The target is an intracellular sulfur oxidation DsrE/DsrF family protein from Sphingomonadales.

Target sequence: MRILIAAIALGFAGASLAQTPAVPSNPTPKDIPGAMERPDPSLRYRILFDVSEPNADKTKPHQTLRRAAAMLNAMAANGVRPAAGDIAIVVHGAPDVNLLTDAAHQKRFGTPNPSRQLLEDLAKAGVSVRICGQSYLGHGYARDELHPAVQLDLMAMTTIANLMARGYGVVRDD

Starting binder: DDEEEMYREIHEFQEKMSEIARELSLEEYEEAERAYNEAMREIFEIRDENEELSEEDREKMRRAQKELLEKFASLAR

The predicted pose of the binder on its target:
Amino acid sequence: MRILIAAIALGFAGASLAQTPAVPSNPTPKDIPGAMERPDPSLRYRILFDVSEPNADKTKPHQTLRRAAAMLNAMAANGVRPAAGDIAIVVHGAPDVNLLTDAAHQKRFGTPNPSRQLLEDLAKAGVSVRICGQSYLGHGYARDELHPAVQLDLMAMTTIANLMARGYGVVRDD
Amino acid sequence: DDEEEMYREIHEFQEKMSEIARELSLEEYEEAERAYNEAMREIFEIRDENEELSEEDREKMRRAQKELLEKFASLAR
């Protein structure tokens, strides 16, 4: 009982600081009492999200950006805050539009970018958001139309290959 | 406007960091990449806290960018 109380107190203090969502614009998944697998503070997470599916719902932030944010929020609620750059999102193909500035998105599609706030909140959480230069420029988007929270890479395939060689696990958005 | 100028400055910062990163050793590159992502965090924290960017806020962003460029440029040379 005393050891559990001391561990709970340390966990409570850490949980109190860690309960601030990593990505405030995204909901934190509800806790499940008794869940056996939880985010583990003893692990170093290196995860890349490979994002190539179009928006499931064009009125919301891209579904895989929301999944990444939800993962970070669940991690924060369990005392895990990955170092800056350890969580990466690599976008290519149809979802490139989700990385435009509001001004560019408004000009091209008649609305602000539904993903804009989430992109900025992901940057605040230290997430490395990258875009494939081949697909982005190939779609005819200009460099200054890209949201500045996003890093322009040469090619998504080589970004993913480099990150995997550095020990990143891959989550696909299929 | 002020937001467009901020975006242009961040894009210039990104290009300069990319040039520096190509000259770094693997260990230096990993440190620079981590520091770059920390700088992006700081920039967007300033943006989030101050919906209207004052001159002081923009100067804080410029300072964070310049300090990083200078630190890693000296290693690359």
């Amino acid at each position: 009982m005393r050891i559990l109380i001391a561990a709970i107190a340390l966990g409570f203090a850490g949980a109190s600081l860690a309960q601030t969502p990593a990505v405030p614009s995204n909901p934190t998944p509800k806790d499940i009492p008794g869940a056996m697998e939880r985010p583990d503070p003893s692990l170093r997470y290196r995860i890349l999200f490979d994002v190539s599916e179009p928006n499931a719902d064009k009125t919301k932030p891209h579904q895989t950006l929301r999944r990444a944010a939800a993962m970070l929020n669940a991690m924060a609620a369990n005392g895990v805050r990955p170092a800056a750059g350890d969580i990466a999102i690599v976008v290519h193909g149809a979802p490139d539009v989700n990385l435009l500035t509001d001004a560019a998105h408004q000009k091209r599609f008649g609305t602000p970018n539904p993903s804009r706030q989430l992109l900025e909140d992901l940057a605040k959480a230290g997430v490395s958001v990258r875009i494939c230069g081949q697909s982005y420029l190939g779609h005819g988007y200009a460099r200054d139309e890209l949201h500045p929270a996003v890093q322009l890479d040469l090619m998504a395939m080589t970004t993913i290959a480099n990150l995997m060689a550095r020990g990143y696990g891959v989550v696909r958005d299929d | 406007d002020d937001e467009e100028e901020m975006y242009r400055e961040i894009h210039e910062f990104q290009e300069k960091m990319s040039e520096i990163a190509r000259e770094l050793s693997l260990e230096e590159y990993e440190e620079a990449e981590r520091a770059y992502n920390e700088a992006m965090r700081e920039i967007f924290e300033i943006r989030d806290e101050n919906e209207e960017l004052s001159e002081e806020d923009r100067e804080k962003m410029r300072r964070a960018q310049k300090e990083l460029l200078e630190k890693f440029a000296s290693l690359a040379r």

Every structure and binding effect described here is a computed prediction, and none is an experimental finding.

## Binder positions 11 and 37

True or false: with H11P and N37T, the binder is predicted to bind less well than the starting design. True, and by a wide margin.

H11, in the binder's first helix, rests against the target's D144 and P148 and hydrogen-bonds to the backbone of L146. N37, in the second helix, lies against the target's A84, G85 and S128. The mutant cannot be placed reliably on the target. Proline disrupts helices and β-branched threonine suits them poorly, so either could be responsible.

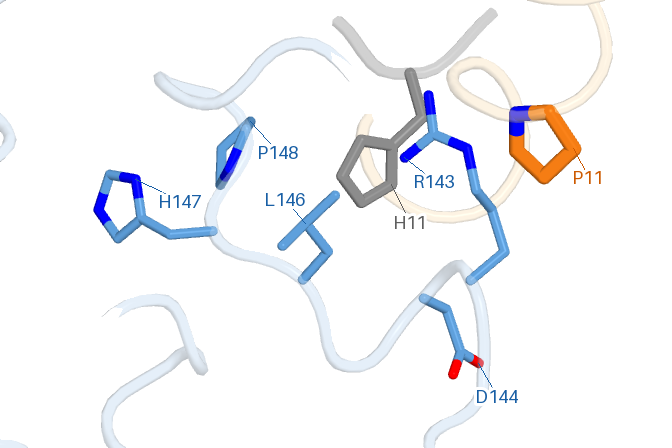
H11P laid onto the earlier pose near target D144, L146 and P148, with the old side chain gray, the new one orange and target residues blue. Each close-up shows one of several predicted models, with close polar atoms joined by dashes; only those that persist from model to model count as bonds in the text.

## Binder position 41

Is R41A a predicted gain, a loss or a wash? A gain.

R41, in the second helix, lies against the target's K124. Alanine keeps that contact, and the binder's E45 now forms a salt bridge with the lysine. Removing a positive charge from beside K124 probably makes its surroundings more welcoming. This mutant becomes the best design so far, and R41A carries forward.

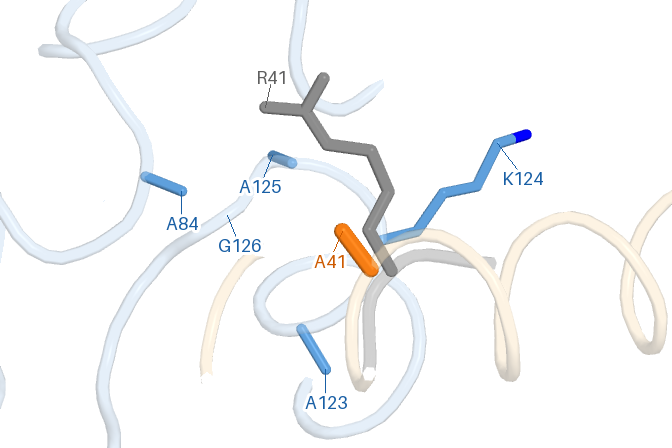
R41A with target A123, K124 and G126.

## Binder position 45

If the binder also carried E45A, would its predicted binding get stronger? No, it would stay about the same.

Alanine still touches the target's K124 but gives up the new salt bridge. That bridge seems dispensable, perhaps because the binder's D48 also pairs with K124, so it is unlikely to be the main benefit of R41A. E45 stays.

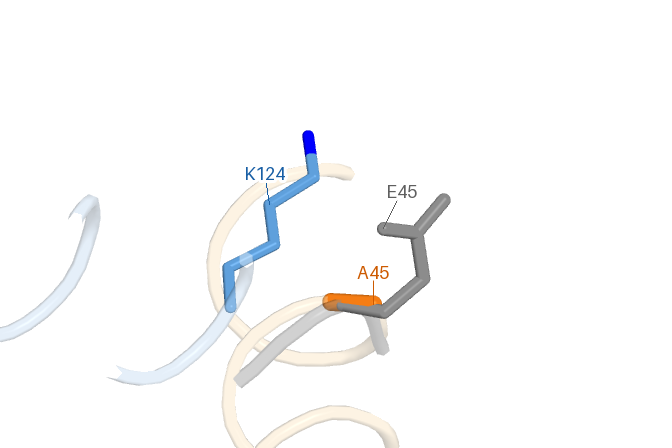
E45A beside target K124.

## Binder positions 7 and 44

Is predicted binding gained or reduced with Y7I and F44K? It is greatly reduced.

Y7 leans on the target's T101 and P148, while F44 nestles among the target's E120, A123, K124, H147 and A149. The mutant has no dependable placement. It loses both aromatic rings and puts a charge into a partly nonpolar site, but we cannot divide the blame. Neither replacement is kept.

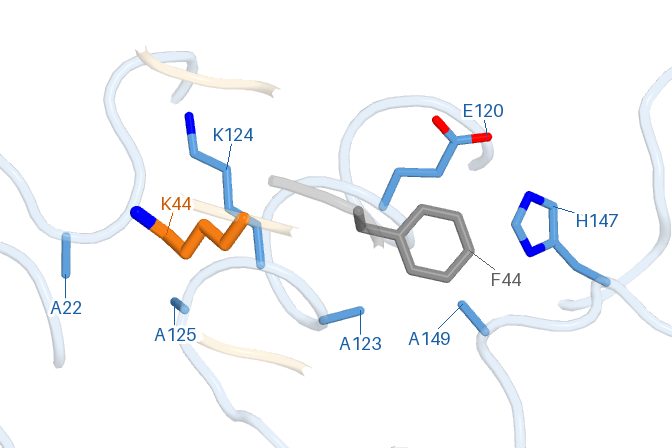
F44K laid onto the earlier pose among target E120, A123, K124, H147 and A149.

## Binder position 14

True or false: Q14K is predicted to bind less well than the best design so far. True, far less well.

Q14, in the first helix, hydrogen-bonds to the target's backbone at P148 and V150, and so does lysine. Elsewhere, the binder's H11 loses touch with target D144, and its F44 with target K124. These small shifts hardly explain so large a drop, though a neutral amide may suit this spot better than a charge. Q14 stays.

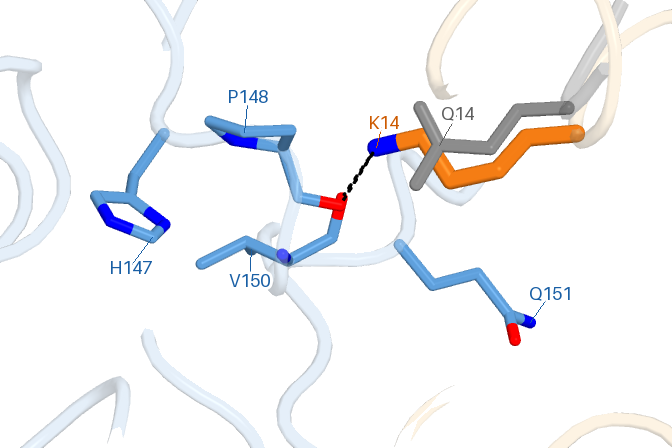
Q14K near target P148 and V150.

## Binder position 60

Does K60E come out as a gain, a loss or a wash? It is a predicted wash.

K60, in the third helix, has no lasting contact with the target. Glutamate finds a salt bridge with the target's R2, while the binder's H11 slips off target D144 and its F44 and E45 slip off target K124. A new charge pair is no guarantee of improvement, and the replacement is dropped.

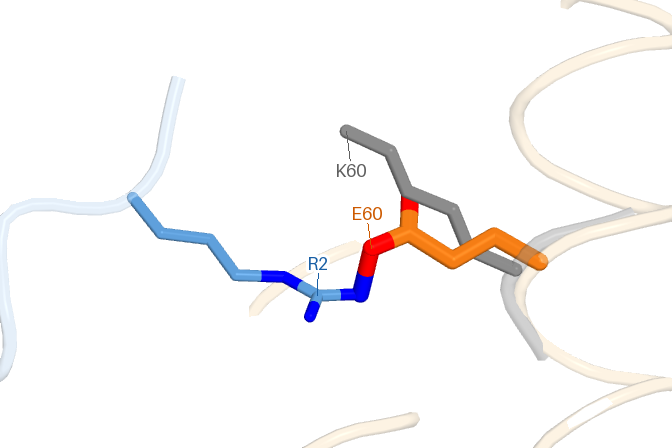
K60E with target R2.

## Binder positions 11 and 36

Would H11N together with Y36R strengthen predicted binding? No, it would weaken it severely.

Asparagine keeps only the contact with target P148, losing D144 and the hydrogen bond to L146. Y36, in the second helix, merely grazes the target's Q151. Arginine hydrogen-bonds to that residue but brings its charge close to the target's R130. The binder's Q14 also loses its bond to target V150, and its F44 and E45 lose contact with target A123 and K124, respectively. Lost contacts and repulsion may both contribute, and the pair is discarded.

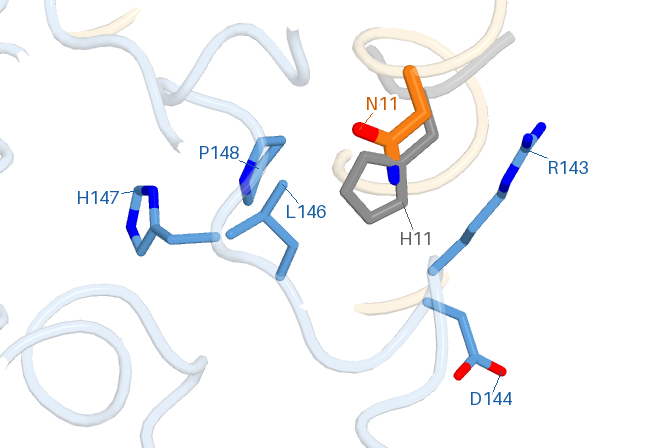
H11N near target D144, L146 and P148.

## Binder position 11

Is predicted binding gained or reduced with H11N alone? Reduced, though less than with the pair.

Asparagine only brushes the target's R143, D144 and P148, and the bond to L146 is again missing. It seems too small to do the job of the histidine ring. The milder loss suggests that Y36R adds a cost of its own. H11 stays.

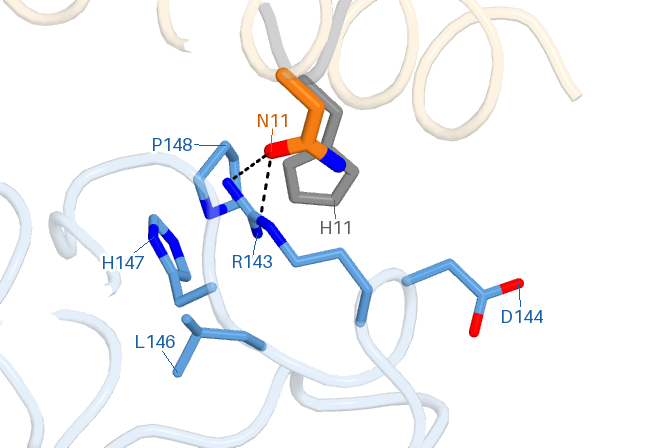
H11N with target R143, D144, L146 and P148.

## Binder positions 7 and 36

True or false: Y7W with Y36I lowers predicted binding. True, and sharply.

Y7's contacts with target T101 and P148 and Y36's light touch on target Q151 give way to an uncertain placement of the whole binder. Tryptophan may be too bulky, or isoleucine may unsettle the second helix, and this mutant cannot tell us which. Both tyrosines stay.

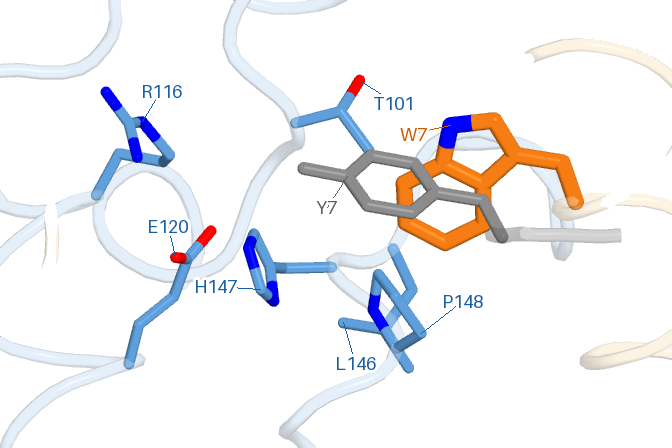
Y7W laid onto the earlier pose near target T101, H147 and P148.

## Binder position 42

A quick check on E42A: predicted gain, loss or wash? A wash.

Neither glutamate nor alanine at this second-helix position makes steady contact with the target. The binder's F44 loses its touch on target K124, apparently at little cost. The replacement is not taken up.

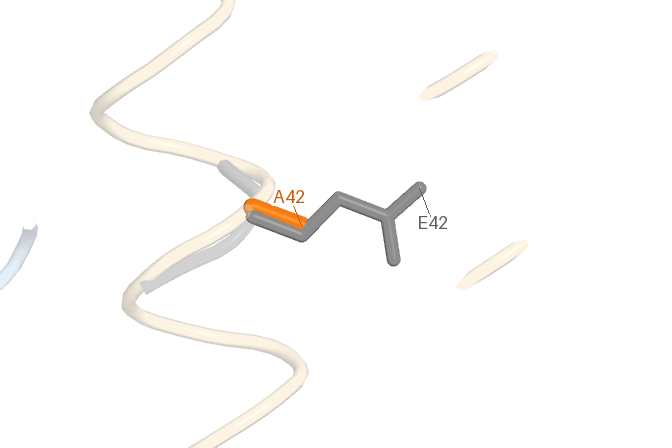
E42A, with no target residue near enough to draw.

## Binder positions 29 and 36

If the binder carried Y29M and Y36F, would we expect stronger binding? No, we would expect it to be much weaker.

Y29, in the second helix, lies against the target's R166, and Y36 skims the target's Q151. No trustworthy pose emerges for the mutant. Methionine lacks a flat ring to lay against arginine, and phenylalanine lacks tyrosine's hydroxyl. Either loss could matter, and neither replacement is kept.

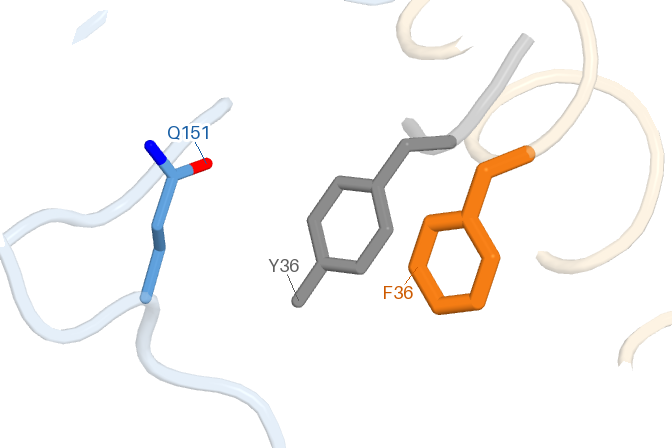
Y36F laid onto the earlier pose beside target Q151.

## Binder positions 10 and 14

Do I10M and Q14A raise or reduce predicted binding? They reduce it heavily.

Methionine touches the target's P148 as I10 does, but alanine cannot make Q14's hydrogen bonds to the target backbone at P148 and V150. A new contact between the binder's E30 and target R166 does not compensate. The missing bonds are a plausible cause, although I10M is not tested alone. The pair is dropped.

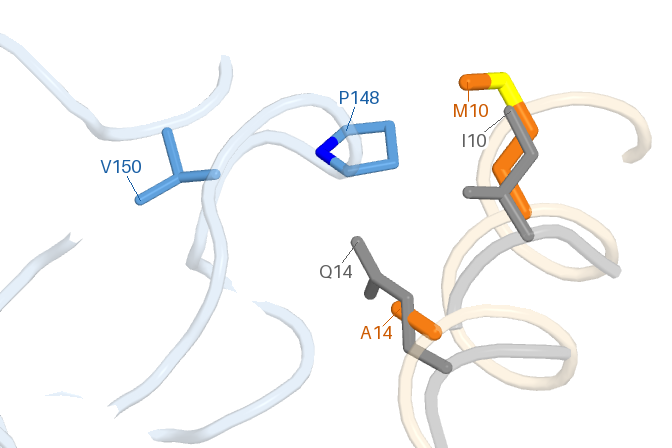
Q14A and I10M with target P148 and V150.

## Binder position 38

True or false: with E38S, predicted binding falls below that of the best design so far. False, it holds about level.

E38, in the second helix, rests on the target's A84, which the shorter serine scarcely reaches. The negative charge appears unnecessary beside this small nonpolar residue. With nothing gained, the replacement is set aside.

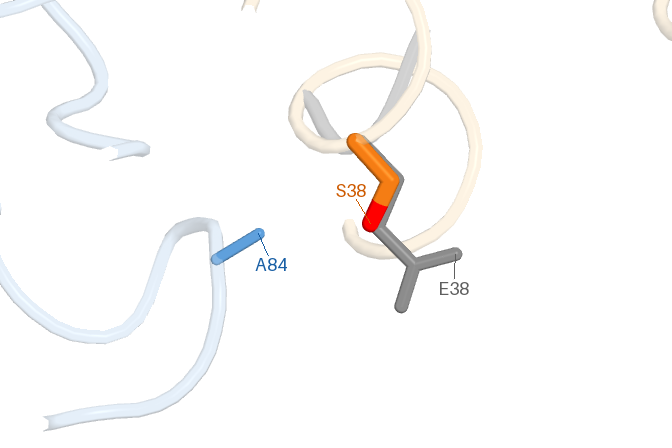
E38S beside target A84.

## Binder position 34

What is the prediction for R34E: gain, loss or wash? A large loss.

R34, in the second helix, sits close to the target's R44, so reversing its charge looks attractive. Yet the mutant has no reliable pose, which the contacts do not explain. Perhaps the arginine steadies its own glutamate-rich helix. R34 stays.

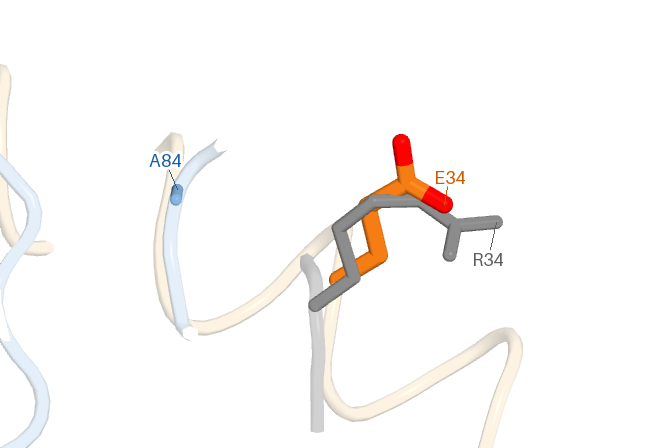
R34E laid onto the earlier pose near target A84.

## Binder position 30

Would E30Q make predicted binding stronger? No, much weaker.

E30, in the second helix, only just reaches the target's R166, yet with glutamine the binder's placement becomes uncertain. So faint a contact does not account for this, although attraction between opposite charges can act at a distance. E30 stays.

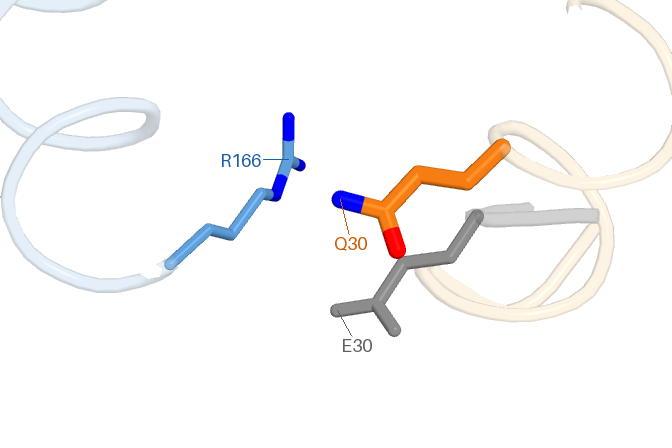
E30Q laid onto the earlier pose near target R166.

## Binder positions 40 and 47

Is predicted binding gained or reduced with M40A and R47K? Reduced, by a lot.

Both sit in the second helix. M40 covers the target's A149, and R47 forms a salt bridge with the target's E120 despite lying near the target's R116. The mutant finds no convincing pose. Alanine may leave a hollow, and lysine may not reproduce arginine's pairing. Neither is kept.

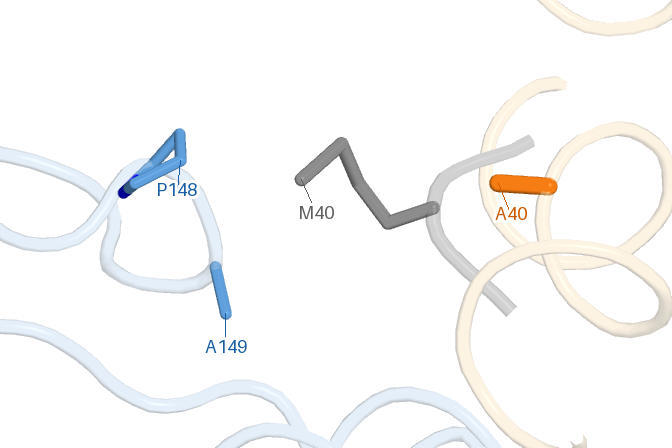
M40A laid onto the earlier pose with target P148 and A149.

## Binder positions 15 and 38

True or false: E15D with E38L weakens predicted binding. False, it improves.

In the first helix, aspartate keeps E15's salt bridge with the target's R143, while leucine keeps E38's contact with the target's A84. Since the partners are unchanged, the reason is uncertain. A shorter acid may hold the bridge with less flexibility, and leucine may suit a nonpolar neighbor, but neither is tested alone. Both carry forward in the new best design so far.

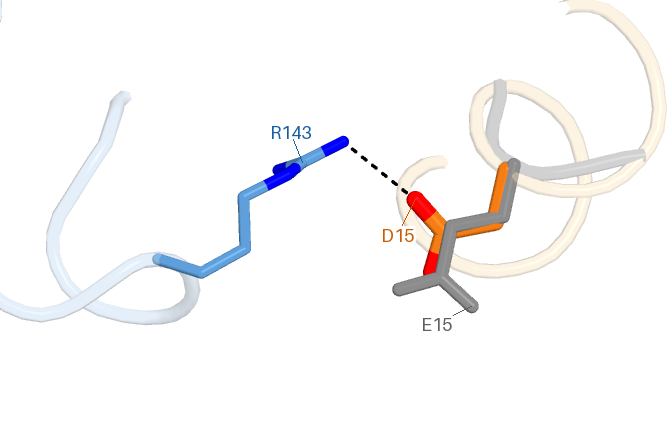
E15D with target R143.

## Binder positions 36 and 40

Are Y36R and M40I a predicted gain, loss or wash? A large loss.

Where Y36 grazes target Q151, arginine again hydrogen-bonds to it and approaches target R130. Isoleucine keeps M40's contact with target A149. Elsewhere, the binder's H11 trades its contact with target D144 for one with L146, and its Q14 trades a bond to target V150 for one to A149. The binder's Y29 gains a hydrogen bond to target R166, and its F44 leaves target A123. Both Y36R mutants lose the V150 and A123 contacts, hinting that arginine shifts the binder, though M40I may contribute. The pair is discarded.

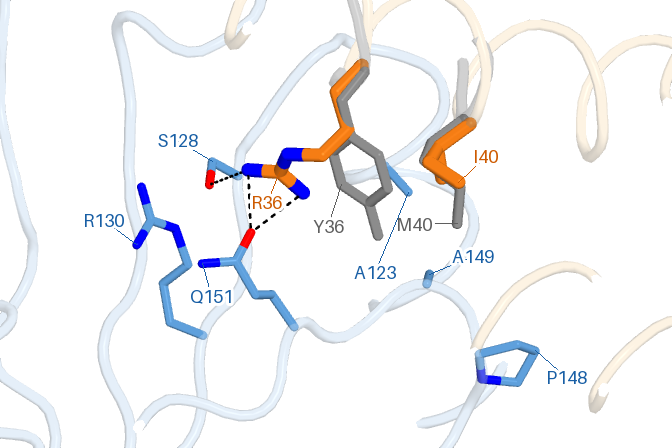
M40I and Y36R with target R130, A149 and Q151.

## The resulting design

The best design overall carries E15D, E38L and R41A, and is predicted to bind far better than the start, with a confidently modelled interface.

Final binder: DDEEEMYREIHEFQDKMSEIARELSLEEYEEAERAYNLAMAEIFEIRDENEELSEEDREKMRRAQKELLEKFASLAR

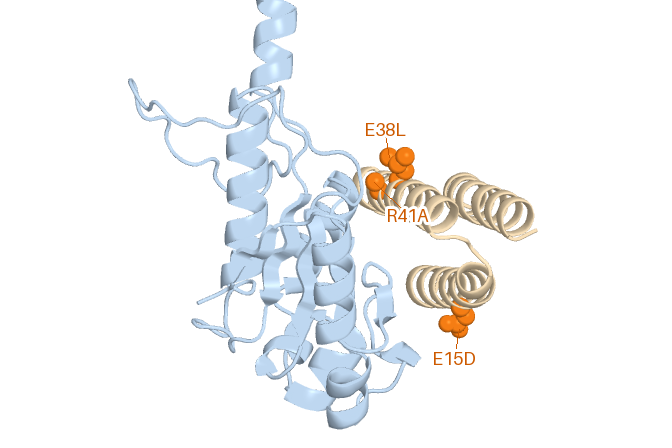
The final complex, with the target pale blue, the binder pale orange and the changed side chains as orange spheres.

## What the target wants

The predictions favor a binder that grips the target's loop from L146 to V150 with two helices. The first supplies histidine at 11 and glutamine at 14 to hydrogen-bond to the loop's backbone, with Y7 and I10 against target P148. The second supplies nonpolar bulk through M40 and F44, although the evidence for positions 7, 10, 40 and 44 comes only from paired replacements.

Around this core, the favored design sets acidic side chains at binder positions 15, 33 and 48 against the target's R143, R130 and K124. It has a small, neutral residue at 41, and leucine at 38 in combination with aspartate at 15. Binder positions 42, 45 and 60 tolerate the changes tried.

The predictions argue against arginine at 41 and probably at 36, both beside positive target residues, and against asparagine at 11 or lysine at 14. They also favor keeping the binder's E30 and R34 and, less certainly, Y29, Y36, N37 and R47. A contact that looks faint or unfavorable does not make a residue safe to replace.